The target was the transcriptional regulator FixK from Chryseobacterium.

Target sequence: MIIEEALVSFGAEIKEYKAGEIIFREGEFSTFYYQIKEGQIKLNNYTEDGKEFIQNIFSNGHSFGESLLFVDRPYPMNATAIKDSYILRLPKSNFFKSDQGKPGSLPECLSVYGRKNVL

Starting minibinder sequence: SPSEEKREIMARAFKAILRGDEEELERILDEERERGDSEVAEYLRIMLSYLKEGDYVSALKMLRRFYRRFLN

Here is the predicted structure of the unmutated complex.
């Protein structure tokens, strides 16, 4: 379990999802790492006649959907907020970008230590 | 393929870091040492060192460098 501070340092933001709101849908490709700060999330699908199948229910501190971050396969199920929930979302692209923009020239005016640290 | 192999290593390492699972990260490291892939093993060793210190941010930064070196 990774602490919230590390996720925020990597660019995670908190997003609120209302009860019943869909976080990701079956068939979408992953673009975020998701972790529950507070709330409750179900992984669910529906049969052809509309009957719900719930695979898992997760609550505070749990991540969901992360098994697909590293594979090129779409989500096999929806993720839906059971109640009002606050979710830490880390964009996949922020995690896998180059370390930063180019540092300046090494000599004098563009050294990392000689410029404002802008993140 | 070589690319698929590196993706699997990354996936396991990422899960290990996210869960604070030092034992799993050490298993991955041992496996890569046995295969003779000393460069991959060095990245994993550094990740493990940070994880043992509780420095999750540095471990994740090292995983990002792994991605750029082997998968970008």
């Amino acid at each position: 379990m990774i602490i919230e501070e590390a996720l925020v340092s990597f660019g995670a933001e908190i997003k609120e999802y209302k009860a019943g709101e869909i976080i990701f849908r079956e068939g979408e490709f992953s673009t975020f790492y998701y972790q529950i700060k507070e709330g409750q999330i179900k992984l669910n699908n529906y049969t052809e006649d509309g009957k719900e199948f719930i695979q898992n229910i997760f609550s505070n501190g749990h991540s969901f959907g992360e098994s697909l971050l590293f594979v090129d396969r779409p989500y096999p199920m929806n993720a839906t907020a059971i109640k009002d929930s606050y979710i830490l979302r880390l964009p996949k692209s922020n995690f896998f970008k180059s370390d930063q923009g180019k540092p300046g020239s090494l000599p004098e005016c563009l050294s990392v230590y000689g410029r404002k640290n802008v993140l | 393929s070589p690319s698929e192999e590196k993706r699997e290593i990354m996936a396991r390492a990422f899960k290990a870091i996210l869960r604070g699972d030092e034992e799993e990260l050490e298993r991955i490291l041992d496996e890569e040492r046995e295969r003779g892939d000393s460069e991959v093993a060095e990245y994993l060793r550094i990740m493990l060192s940070y994880l043992k210190e509780g420095d999750y941010v540095s471990a994740l930064k090292m995983l990002r460098r792994f991605y750029r070196r082997f998968l970008n």

All structures and outcomes described here were computed rather than measured, and may not reflect real binding.

The first variant combined the binder replacements Arg19→Tyr and Tyr67→Arg, and its predicted affinity was lower than the starting design's. Arg19 had only grazed target Met1 and Glu66, whereas Tyr67, in helix 4, had rested against target Phe96. The variant could not be placed reliably, but a charge may have suited that aromatic neighbour poorly.

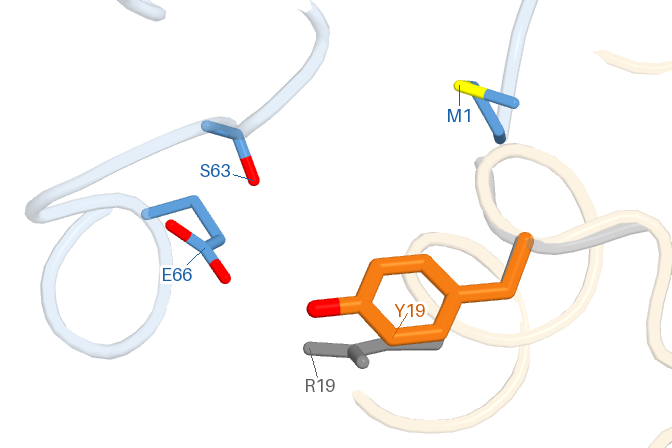
Arg19→Tyr overlaid on the earlier pose near target Met1, Ser63 and Glu66, with the old side chain gray, the new one orange and target residues blue. In every panel, a dashed line is a polar contact in that particular model; the text goes by what most predictions agree on, which may be fewer bonds.

With Leu18→Tyr and Arg19→Ile, both in helix 1, computed binding went down. Leu18 had lain against target Ile2 and Tyr33, where a tyrosine ring might have been too bulky, although no dependable complex emerged to confirm this.

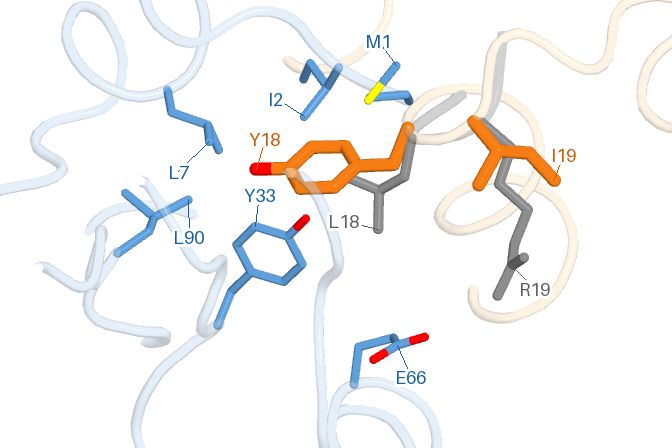
Leu18→Tyr and Arg19→Ile on the earlier pose, near target Ile2, Tyr33 and Glu66.

Pairing Phe14→Arg with Tyr56→Phe gave a far lower predicted affinity. Phe14 had nestled among target Leu69, Phe70 and Phe95, and Tyr56 against target Ile2 and Ile3. The new arrangement was uncertain, but burying a charge in a hydrophobic cluster probably cost more than removing a hydroxyl.

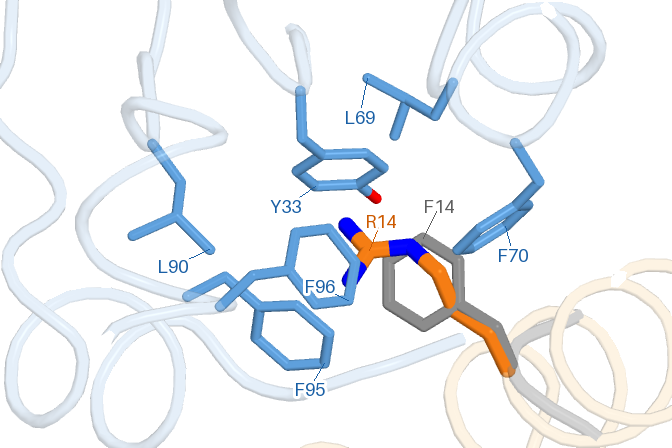
Phe14→Arg on the earlier pose, among target Leu69, Phe70 and Phe95.

Arg19→Lys with Arg65→Asn left computed binding about the same, so the starting design remained the running best. The binder shifted, Lys19 found no lasting partner, and position 65 exchanged a faint contact with target Asp99 for faint ones with Pro107 and Leu110. Both positions appeared peripheral here.

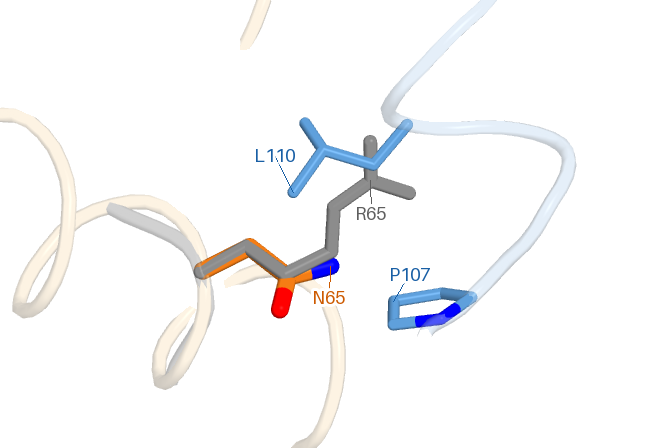
Arg65→Asn near target Pro107 and Leu110, with the old binder overlaid on the new pose.

Leu18→Ile and Leu60→His together lowered predicted affinity and left the binder's placement unclear. Leu60 had leaned on target Phe10, which may favor a nonpolar partner over histidine. The altered branching at position 18, beside target Ile2 and Tyr33, could also have contributed.

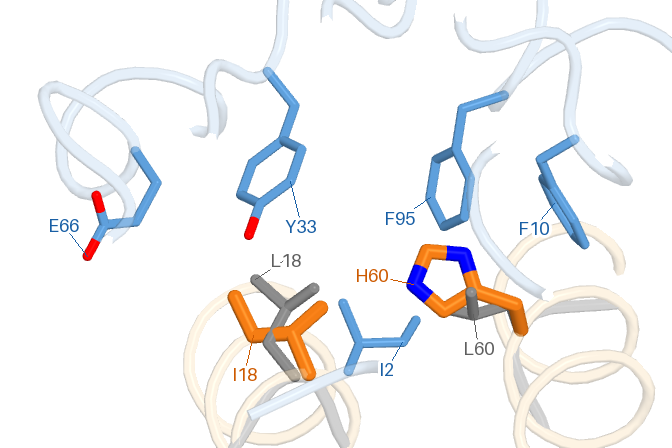
Leu18→Ile and Leu60→His on the earlier pose, near target Ile2, Phe10 and Tyr33.

When Lys15→Met was combined with Tyr43→His, computed binding went up sharply, and this variant became the running best. Lys15 had lacked a stable contact, but the flexible, uncharged methionine settled against target Tyr33 and Glu66. The binder moved, and its Arg68 gained hydrogen bonds to the backbone of target Phe95 and Phe96. Position 43, in helix 3, had no consistent partner before or after, making Met15 the likelier cause, though it was never introduced alone.

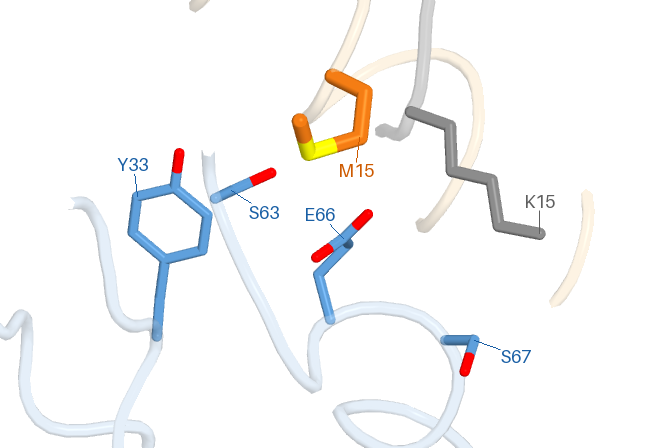
Lys15→Met beside target Tyr33, Ser63, Glu66 and Ser67.

For Arg7→Trp with Asp55→Phe, predicted affinity was far lower than for the new running best. Arg7 had merely brushed target Phe70, and Asp55, in a loop, had held no steady contact. The old contacts did not explain the loss, and the new ones could not be assigned.

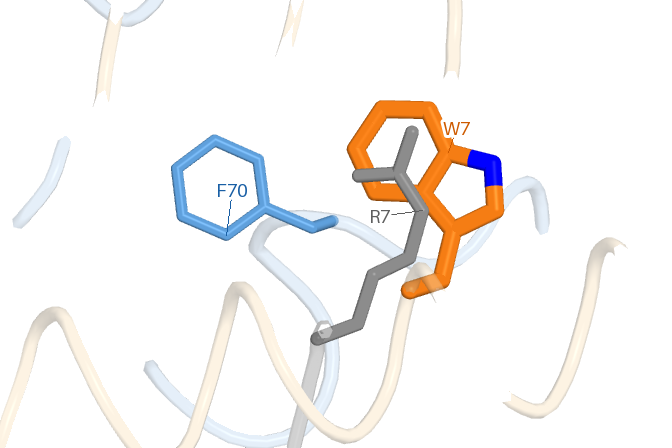
Arg7→Trp beside target Phe70.

Arg7→Val and Met15→Ile sent computed binding steeply down. Val7 skimmed target Phe70 and Val71, and Ile15 still met target Tyr33 and Glu66. However, the binder shifted, separating its Phe14, Lys61 and Tyr67 from target Leu90, Phe10 and Phe95, respectively. Both new residues were β-branched, a shape that helices accommodate less readily, and may have changed how helix 1 sat.

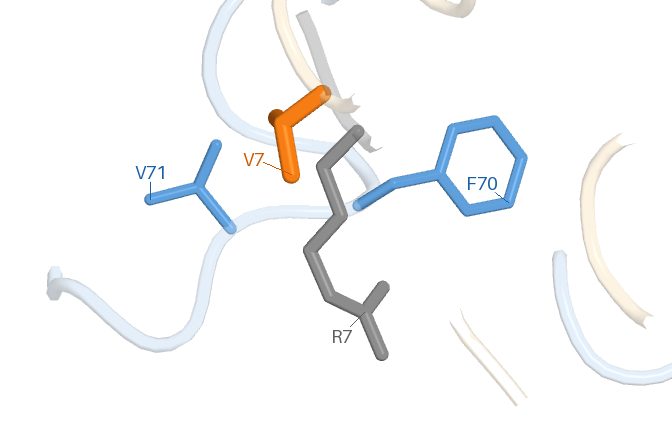
Arg7→Val beside target Phe70 and Val71.

The loop replacements Gly54→Ala and Asn72→Asp made predicted affinity much lower. Position 54 had no steady partner in either form, while position 72 lost its contact with target Lys97 despite acquiring a complementary charge. In the shifted complex, binder Arg19 gained a salt bridge to target Glu66, but binder Tyr67 left target Phe70 and the Arg68 hydrogen bonds to the backbone of target Phe95 and Phe96 disappeared. These losses plausibly outweighed the gain.

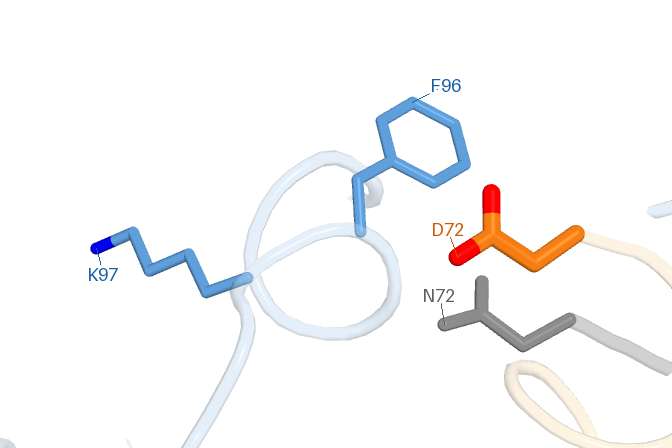
Asn72→Asp near target Phe96 and Lys97.

With Lys6→Tyr and Arg7→Lys, computed binding went up, and both were carried forward. Where Arg7 had only brushed target Phe70, Lys7 formed a salt bridge with target Asp72 as the binder repositioned. Position 6 engaged the target in neither form, so the bridge was the more visible explanation, although an indirect effect of Tyr6 remained possible.

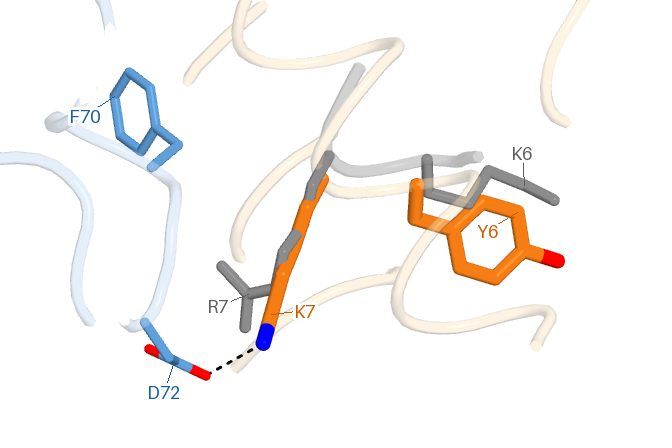
Arg7→Lys and Lys6→Tyr, with target Phe70 and Asp72.

A variant carrying Leu18→Val and Asn72→Ala had lower predicted affinity. Leu18 had by now rested on target Leu7 and Tyr33, which the shorter valine scarcely reached, and Ala72 lost target Lys97. The binder moved: its Arg64 gained a hydrogen bond to the backbone of target Asn94, but its Arg68 lost those to Asn94 and Phe95, and its Tyr67 left target Phe70. Similar losses had accompanied Asn72→Asp, suggesting a role for the binder's terminus.

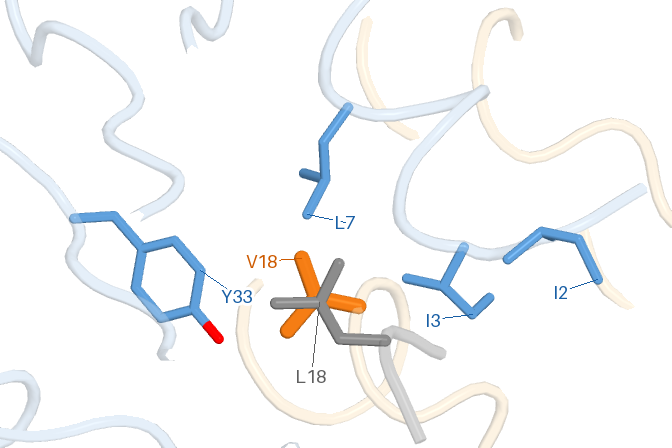
Leu18→Val near target Ile3, Leu7 and Tyr33.

Leu18→Val paired with Val57→Leu gave higher predicted affinity and became the running best. Val57 had touched target Ala6, whereas the longer leucine reached Ser9 and Phe10 on the same target helix. In the adjusted complex, binder Val18 lay against target Ile3, and binder Ile46 met target Leu110. Valine at position 18 had thus appeared in both a loss and a gain, so its companion replacement evidently mattered.

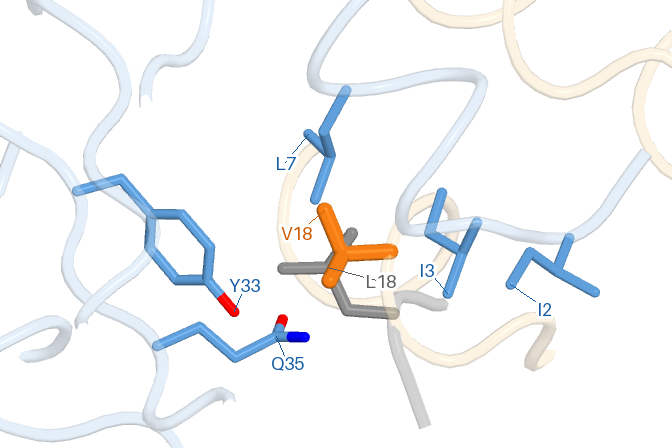
Leu18→Val with target Ile3, Leu7, Tyr33 and Gln35.

After Glu39→Ile and Tyr56→Phe, computed binding was essentially unchanged, and neither was kept. Position 39 lost target Tyr113, while Phe56 retained target Ile3 but not Ile2. A shift also parted binder Ile46 from target Leu110 and returned binder Asn72 to target Lys97. These changes were apparently minor or offsetting.

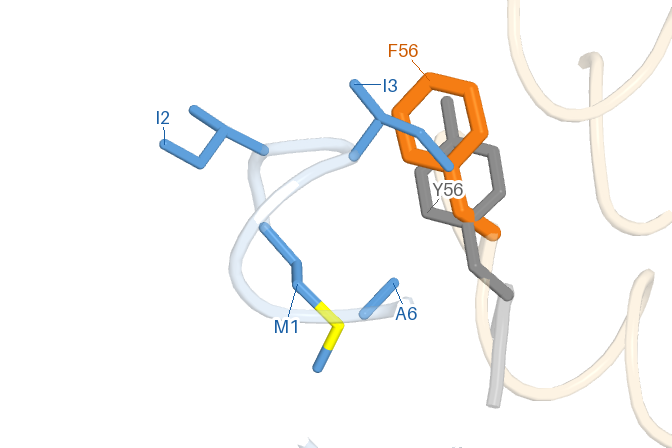
Tyr56→Phe near target Ile2, Ile3 and Ala6.

Ala11→Pro with Phe14→Trp yielded a far lower predicted affinity and no trustworthy complex. Ala11 had sat against target Phe70, and Phe14 among target Tyr33, Leu69, Phe70, Leu90 and Phe95. Proline could have distorted helix 1, tryptophan could have overfilled the pocket, or both.

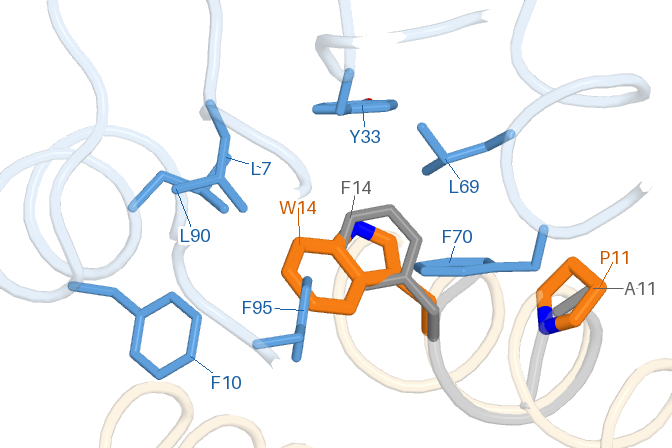
Phe14→Trp and Ala11→Pro on the earlier pose, among target Tyr33, Leu69, Phe70 and Phe95.

Glu39→Met and Tyr67→Phe left predicted affinity about level, and the running best stood. Phe67 kept the tyrosine's contacts with target Phe70, Phe95 and Phe96, suggesting that the ring mattered more than the hydroxyl. Helix 3 again lost target Tyr113 and Leu110 at little apparent cost.

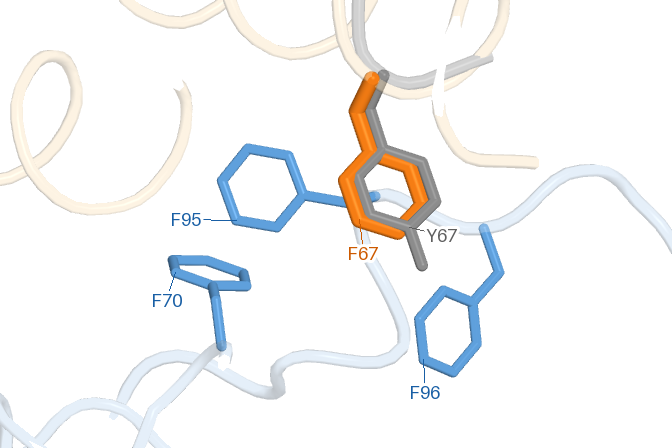
Tyr67→Phe among target Phe70, Phe95 and Phe96.

With Phe14→Tyr and Arg65→Lys, computed binding went far down, and the binder's position became uncertain. Arg65 had only grazed target Glu108, so the likelier cause was the new hydroxyl at position 14, which may have lacked room or a hydrogen-bonding partner in the largely nonpolar pocket.

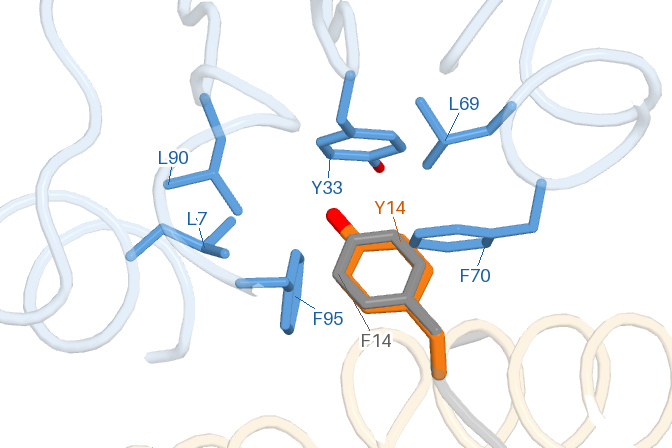
Phe14→Tyr on the earlier pose, among target Tyr33, Leu69, Phe70, Leu90 and Phe95.

The best design overall carried Lys6→Tyr, Arg7→Lys, Lys15→Met, Leu18→Val, Tyr43→His and Val57→Leu. Its interface was confidently modelled, and its predicted affinity was far higher than the starting design's.

Final sequence: SPSEEYKEIMARAFMAIVRGDEEELERILDEERERGDSEVAEHLRIMLSYLKEGDYLSALKMLRRFYRRFLN

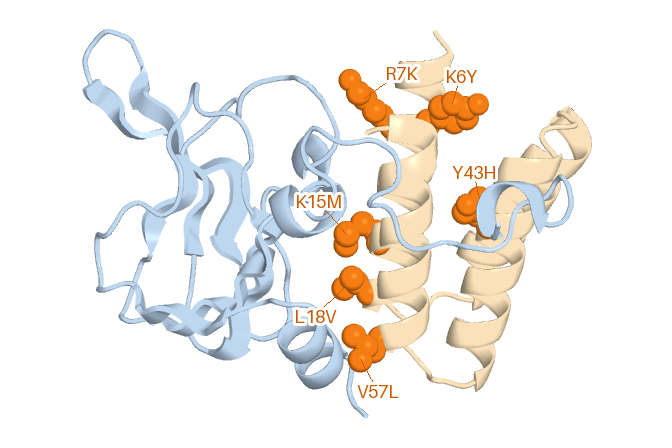
The whole final complex, with the target pale blue, the binder pale orange and side chains that differ from the start as orange spheres.

For this target, the predictions favored a hydrophobic face built from binder helices 1 and 4. Phenylalanine at position 14 filled the pocket around target Leu69, Phe70 and Phe95, supported by Met10, Ala11, Leu63 and an aromatic ring at 67. Methionine suited position 15 beside target Tyr33, and leucines at 57 and 60 covered target Phe10. Around this core, binder Lys7 and Arg19 paired with target Asp72 and Glu66, while binder Arg68 hydrogen-bonded to the target backbone.

Because replacements came in pairs, individual preferences remained inferences. The predictions disfavored variants with a charged, hydroxylated or larger residue at 14, proline at 11, histidine at 60 or arginine at 67. They also disfavored those with hydrophobic residues at 7, and those that drew Tyr67 and Arg68 away from their target partners.